# Shaping a nanobody against Cas2

The target is the CRISPR-associated protein Cas2 from Hyphomicrobiales, or possibly one domain of it.

Target sequence: MAIYIVTYDLNTPGKDYKDLLAAIRKYTYCHALKSAFFVDSAQTAQQIRDTLMKLIDGNDSLYVMRLTGEWGSNRQMPCSAWLNDGRKF

Starting nanobody: QVQLQESGGGLVQPGGSLRLSCAASGDVSSIDIMGWYRQSPGKQRELVATIDDADYRYHVYSVKGRFTISRENAKNAWYLQMNSLKPEDTGVYYCHALDEDFLDSWGQGTQVTVSS

Structure prediction before any mutation:
């Protein structure tokens, strides 16, 4: 199991990206920022990217990056507690 | 913006139950995530539970199995059912909302006291 941040820049006017958000929400997740989710998964970053990239367009950008330890936040956000709740980095 | 008002706090014996309510008004349709936080004397405010607009519920380990977050969309209301209460659950409980821009709103808090 590993923790990833999934972040994106979605640029297609008129598209609601409902299918992308639904796909992210099939993982164990926490919605960290407007365009960022933490996910807890046994998949690799590449496997997660391959799943999600099918749901975006050529003008969209997507990163899936593994967290390997240290993190910090400037607010008492729900994902700070979620990250501290028994997760393996 | 969104205004939040908690109710349902009180004094209860260990092992008892309380149901907290949070009524939301204003731009309620912009709320993405609702949560309950608590602050015990001498401690920092801590997350208790969240629910998002897809009904995904998260409860911190210390309350899992005892507390349940829920919502009633027709009333713009969210609830925290608290069962098997312990003295360490004593504190001020705050309703919290994150809107689609990740701007937060807080209620004024409701006191929960679990006393033997």
């Amino acid at each position: 199991m590993a923790i990833y941040i999934v972040t994106y820049d979605l640029n297609t006017p008129g598209k609601d990206y409902k299918d992308l958000l639904a796909a992210i929400r099939k993982y164990t997740y926490c919605h960290a920022l407007k365009s960022a989710f933490f996910v807890d998964s046994a998949q690799t970053a590449q496997q997660i990217r391959d799943t999600l990239m099918k749901l975006i367009d050529g003008n969209d950008s997507l990163y899936v990056m593994r967290l390997t330890g240290e993190w910090g936040s400037n607010r008492q956000m729900p994902c700070s507690a979620w990250l501290n709740d028994g997760r393996k980095f | 913006q969104v205004q939040l008002q908690e109710s349902g706090g009180g004094l209860v014996q260990p092992g008892g139950s309380l149901r907290l309510s949070c009524a939301a008004s204003g731009d309620v349709s912009s709320i993405d995530i609702m949560g309950w936080y608590r602050q015990s004397p001498g401690k920092q405010r801590e997350l208790v539970a969240t629910i998002d607009d897809a009904d995904y519920r998260y409860h911190v380990y210390s309350v899992k199995g005892r507390f349940t977050i829920s919502r009633e969309n027709a009333k713009n209301a969210w609830y925290l059912q608290m069962n098997s209460l312990k003295p360490e659950d004593t504190g001020v409980y705050y309703c919290h909302a994150l809107d689609e821009d990740f701007l937060d709103s807080w209620g004024q808090g409701t006191q929960v006291t679990v006393s033997s």

The site on the target comprises a strand (Y29 to L33), a helical patch (P78, A81, W82) and loop residues K34, R75 to M77, and D85. Numbering runs sequentially along each chain, without an antibody scheme. All structures and binding outcomes here come from computation, not measurement.

Every mutation is in the binder. Each trial is built on and compared with the incumbent, the best design so far.

## The three binding loops

What does D53F/L98R do, in CDR2 and CDR3? It is predicted to destabilize the complex. Binder D53 forms a salt bridge with target R25, which phenylalanine cannot, while binder L98 rests on target M77 and P78, nonpolar neighbors for an arginine. Either could matter, but the variant has no reliable pose.

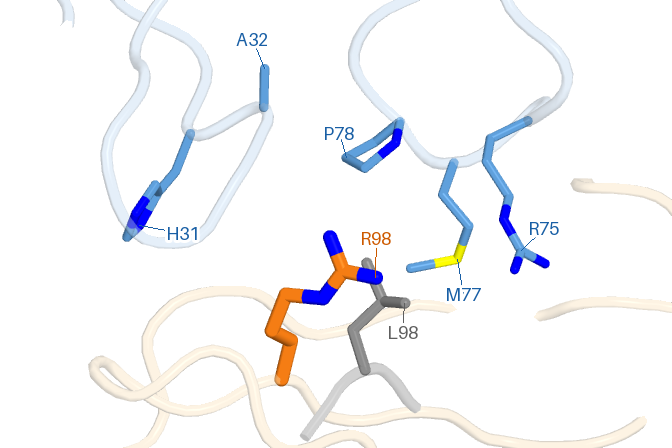
L98R near target M77 and P78, with the old side chain gray, the new one orange and target residues blue. Here and below, any dashes link polar atoms that lie close in one sampled model; a bond that most other predictions lack is treated as absent in the text.

How does Y58F/F102M fare? It is a poorer predicted binder. Binder Y58 lies against target W82 and hydrogen-bonds to D85, and binder F102 covers target H31 to K34 and M77. The mutations remove a hydroxyl and a broad ring, though the uncertain placement leaves the cause open.

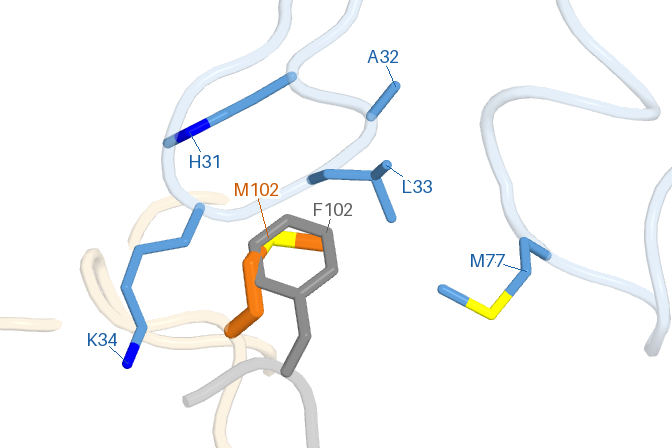
F102M beside target H31 to K34 and M77.

What follows from I33P/D52F/L98H? The combination is computed to be unfavorable and cannot be placed reliably. In the incumbent, CDR1's I33 grazes target H31, D52 hydrogen-bonds to target Y29, and L98 meets target M77 and P78. A constrained backbone, a lost hydrogen bond or a more polar contact could each contribute.

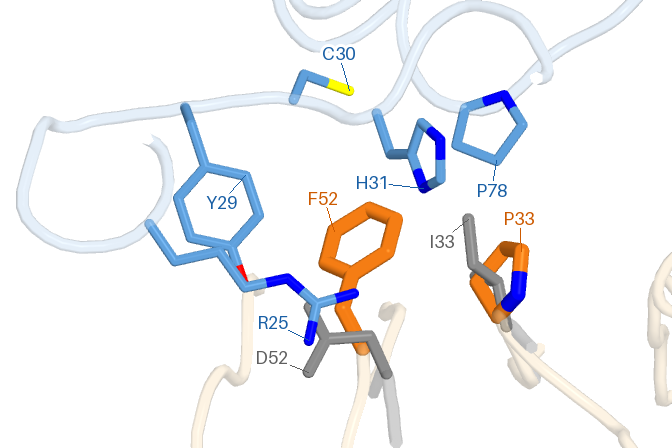
D52F and I33P near target Y29, H31 and P78, with the variant laid onto the earlier pose.

And I33Y/L103E, in CDR1 and CDR3? This pair is predicted to destabilize the complex. Binder I33 only brushes target H31, L103 has no lasting target contact, and the variant's pose is uncertain, so contacts do not explain the result.

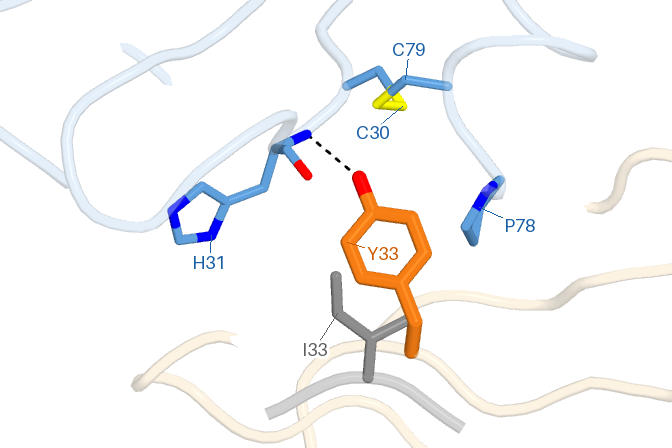
I33Y near target C30, H31 and P78.

## The helical patch and the strand

What happens with D52I/Y58L, both in CDR2? The pair is predicted to stabilize the complex and becomes the incumbent. Binder position 52 trades its hydrogen bond to target Y29 for contact with C30, P78 and W82. Binder L58 lacks tyrosine's bond to target D85 but nestles against A81, W82 and D85.

The pose shifts: binder I33 reaches target P78 and binder D32 engages target R25 and H31, while binder L47 leaves the helix and D53 loses its salt bridge. Aliphatic side chains plausibly suit this largely nonpolar patch, though neither mutation is isolated.

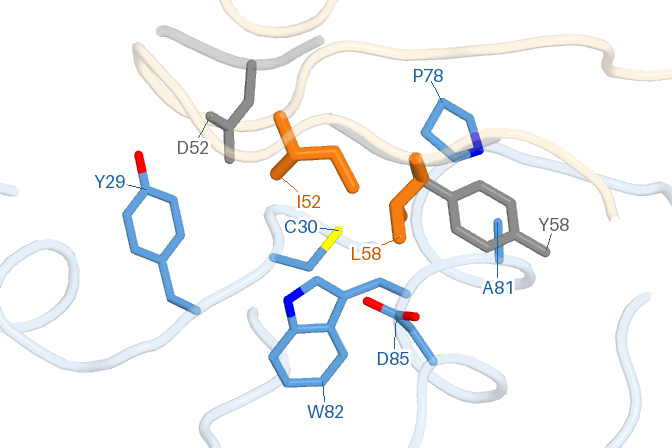
Y58L and D52I against target C30, P78, A81 and W82, with the old binder laid onto the new pose.

What does F102R do alone, in CDR3? It gives a better predicted binder and is carried forward. Like phenylalanine, arginine lies along target H31, A32 and L33; it gives up K34 but adds a hydrogen bond to the H31 backbone. Its long stem and polar tip seem to suit this strand. Elsewhere, binder H96 gains target P78, while binder D32 loses its bonds and Y56 its packing against target R87.

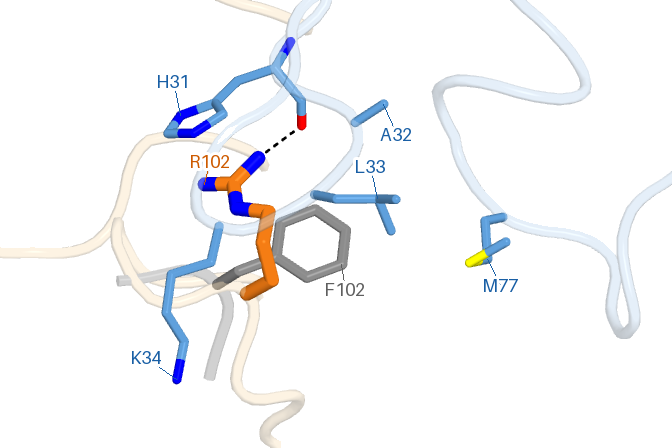
F102R along target H31 to K34.

How does I52D/L58F compare? It is computed to be strongly unfavorable. Binder D52 regains target Y29 but abandons C30, P78 and W82, while F58 meets the same residues as leucine. The pose shifts, restoring some starting contacts and taking binder I33 off target P78. Lost nonpolar contact is a plausible cause, although the ring may contribute.

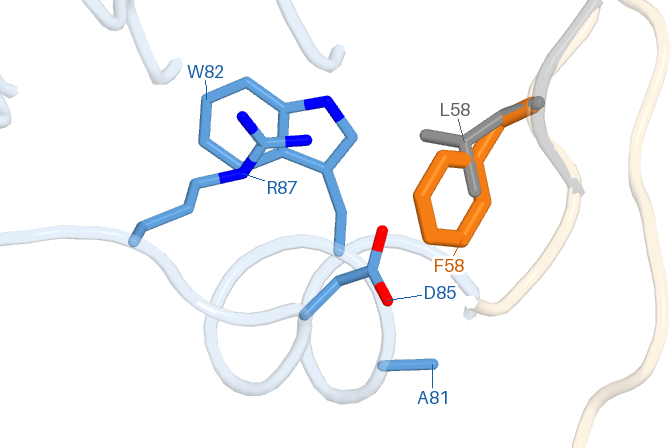
L58F beside target A81, W82 and D85, with the old binder laid onto the new pose.

What comes of I33V/D101E/R102K? It is a poorer predicted binder, despite conservative chemistry. Binder V33 keeps target P78, and E101, like aspartate, only skims target K34. Binder K102 retains the backbone hydrogen bond but swaps target A32 for K34, and binder H96 loses target P78.

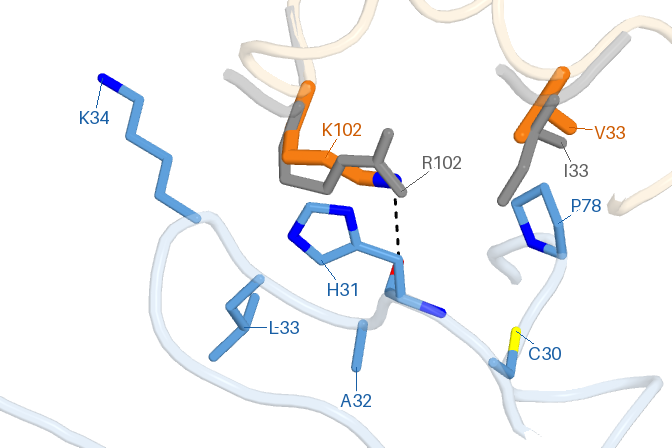
R102K and I33V near target H31 to K34 and P78.

What about D32N/I33V/R102K? This too is computed to be unfavorable. Binder N32 loses aspartate's faint contact with target H31, V33 stays on target P78, and K102 again misses target A32. Lysine may cover the strand less well than arginine, but it is never tested alone.

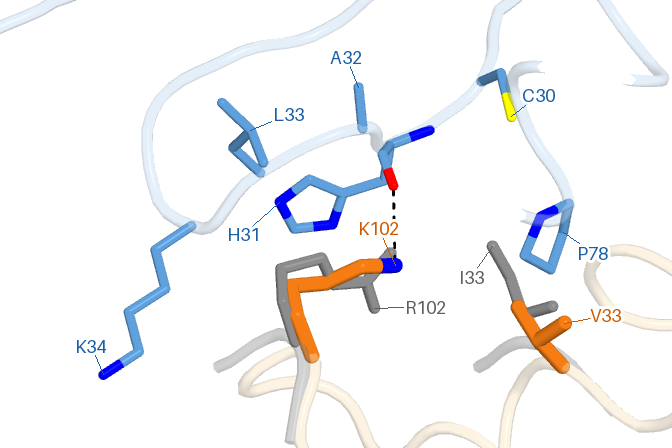
R102K and I33V beside target H31, A32, L33 and P78.

Where does L58N/R102P lead? It is predicted to destabilize the complex greatly, and no dependable pose emerges. Asparagine puts a polar amide where binder L58 meets target A81 and W82, and proline cannot donate arginine's hydrogen bond to target H31. Both could be costly.

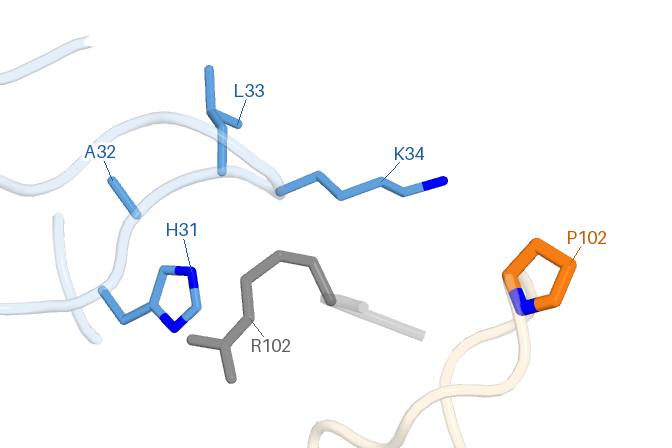
R102P by target H31 to K34, with the variant laid onto the earlier pose.

## Around target P78 and its neighbors

What is the effect of I33V/L98M, in CDR1 and CDR3? The pair is computed to be favorable and takes over as incumbent. Both binder positions touch target P78 before and after, so the contacts offer no clear explanation. A smaller valine and a flexible methionine may fit the proline ring better together.

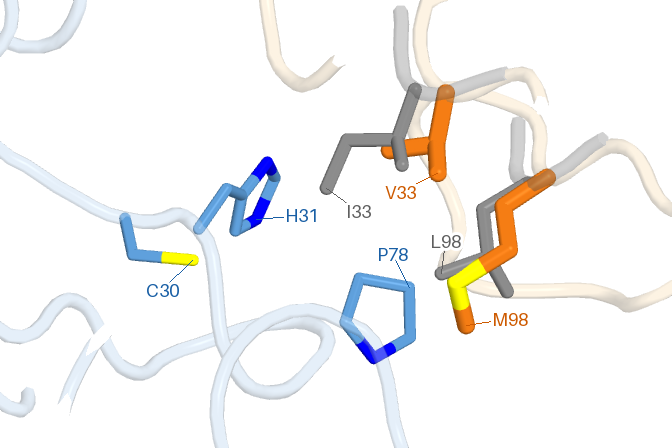
I33V and L98M around target P78.

How does D53F/H96K/R102E do? It is a far poorer predicted binder, with no trustworthy placement. Binder D53 now hydrogen-bonds to target Y29, H96 leans on target P78, and R102 bonds to the target H31 backbone. The replacements at 53 and 102 cannot make those same bonds, and lysine brings charge toward the proline.

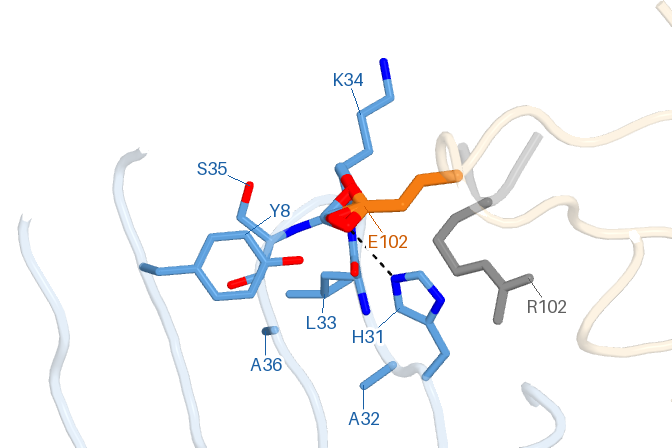
R102E near target H31 to A36.

What results from L58V/D101Y/R102Q? The set is predicted to destabilize the complex markedly. The shorter binder V58 loses target W82, and Y101 still only grazes target K34. Binder Q102 hydrogen-bonds to target H31 and touches K34, but leaves A32 and L33. Binder D32 regains its salt bridge to target R25, yet polar bonds apparently cannot offset the lost packing.

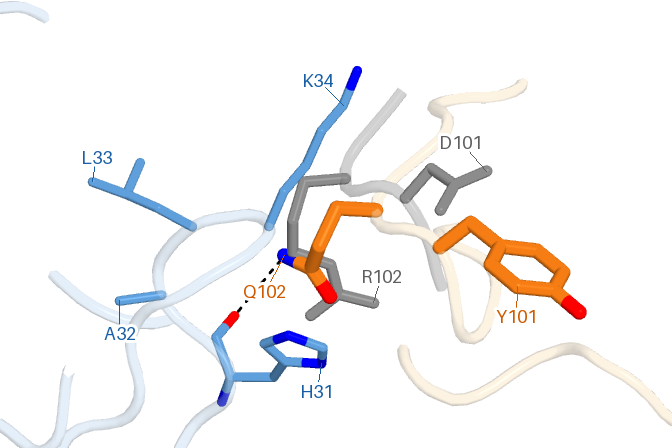
R102Q and D101Y near target H31 to K34.

## The rim of the site

What does D32E/A54D/Y56T bring, in CDR1 and CDR2? It is predicted to stabilize the complex and replaces the incumbent. Binder E32 drops a faint contact with target H31, D54 newly rests against target Y29, and T56 gives up tyrosine's contact with target W82 and hydrogen bonds to D85 and R87.

Framework K64 now forms a salt bridge with target D85, and binder D101 settles against target K34. Binder I52 loses target C30 and W82, and D53 its bond to target Y29. The smaller threonine may free D85 for K64, but no single mutation can be credited.

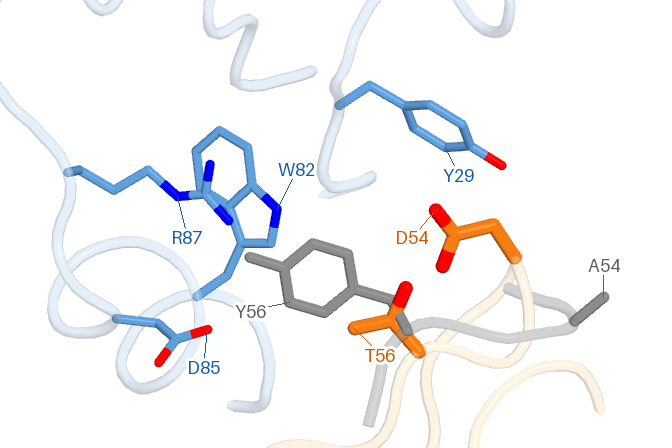
Y56T and A54D near target Y29, W82, D85 and R87.

What does D101A do by itself, in CDR3? It is computed to be strongly unfavorable. Binder D101 sits against target K34, which alanine scarcely reaches. Both reach and negative charge probably help beside this lysine.

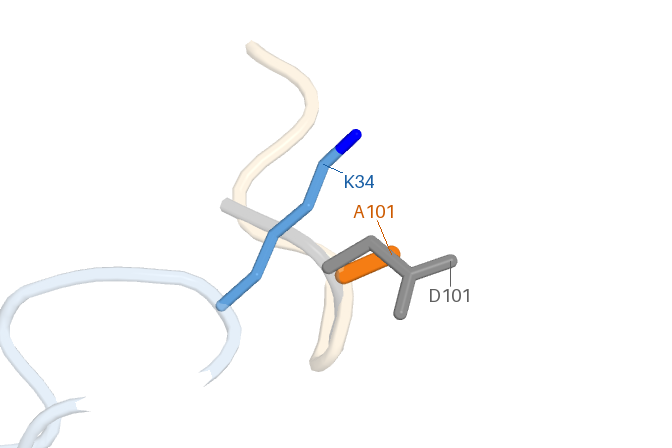
D101A beside target K34.

How does D53A/E100Q/R102N turn out? It is a much poorer predicted binder, and its pose is unresolved. Binder D53 only brushes target Y29 and H31, and E100 skims H31. Shortening R102, which spans target H31 to L33, is the likeliest cause, though removing the acids may also matter.

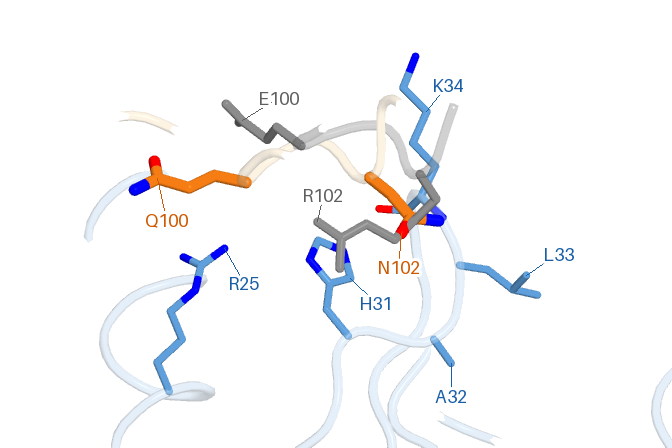
R102N and E100Q near target H31 to K34.

And D53P/L58I, both in CDR2? The pair is predicted to destabilize the complex substantially. Binder P53 stays marginal at target Y29, and I58 keeps leucine's partners. However, binder D54, M98 and D101 lose target Y29, P78 and K34 respectively, although R102 picks up K34. Proline's rigidity or isoleucine's branching may disturb the wider fit.

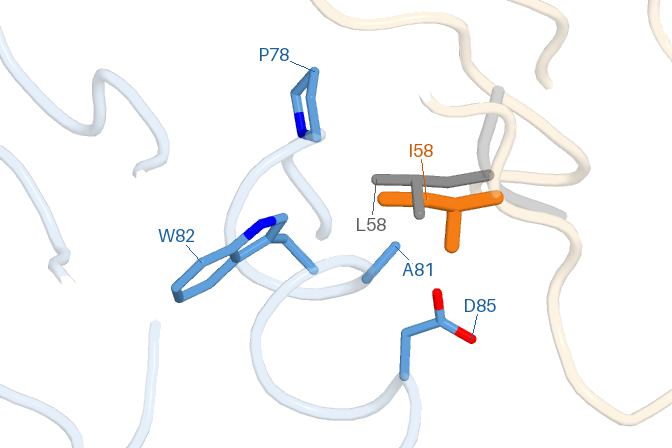
L58I against target A81, W82 and D85.

What happens with V33A/D54T, in CDR1 and CDR2? The variant is computed to be unfavorable. The smaller A33 still touches target P78, and the uncharged T54 still meets target Y29. The losses appear in CDR3, where D101 leaves target K34 and R102 leaves target A32, suggesting an indirect effect.

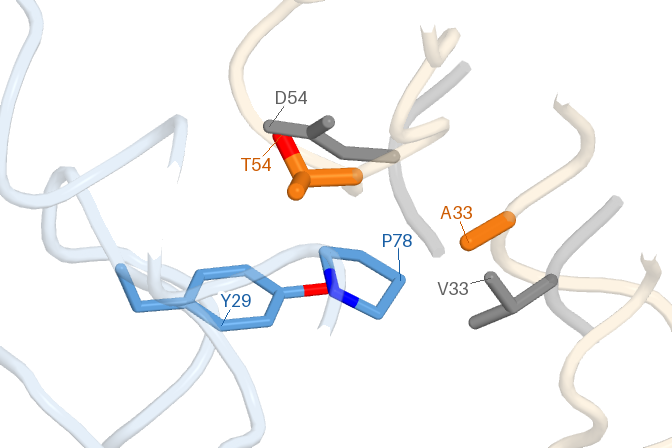
V33A and D54T beside target P78 and Y29.

## The interface as a whole

The best design carries D32E/I33V/D52I/A54D/Y56T/Y58L/L98M/F102R. It is a far better predicted binder than the start, with a confidently modelled interface.

Final nanobody: QVQLQESGGGLVQPGGSLRLSCAASGDVSSIEVMGWYRQSPGKQRELVATIIDDDTRLHVYSVKGRFTISRENAKNAWYLQMNSLKPEDTGVYYCHAMDEDRLDSWGQGTQVTVSS

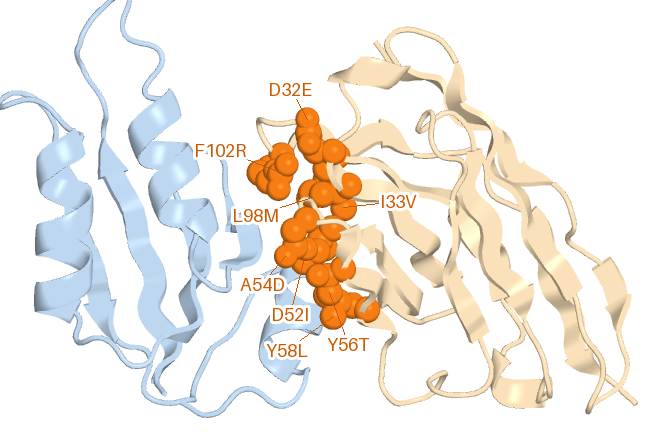
The final complex, with the target pale blue, the binder pale orange and side chains that differ from the start as orange spheres.

The predictions favor a largely nonpolar collar around target P78, supplied by binder V33, T50, H96 and M98, with leucine at 58 against target A81 and W82. They favor arginine at 102, covering target H31 to L33 and bonding to the backbone, and aspartate at 101 beside target K34. These two positions have the clearest support, from single mutations.

At the edges, binder D54 meets target Y29, and binder K64 and D104 pair with target D85 and R75. Framework Y37 and L47 hydrogen-bond to target Q76. Only position 54 among these is varied.

The predictions argue against alanine at 101 and, less directly, against shorter side chains at 102, replacing leucine at 58, restoring aspartate at 52, positive charge beside target P78, and prolines at the loop positions tried. Those cautions come from combined mutations, so the individual culprits remain uncertain.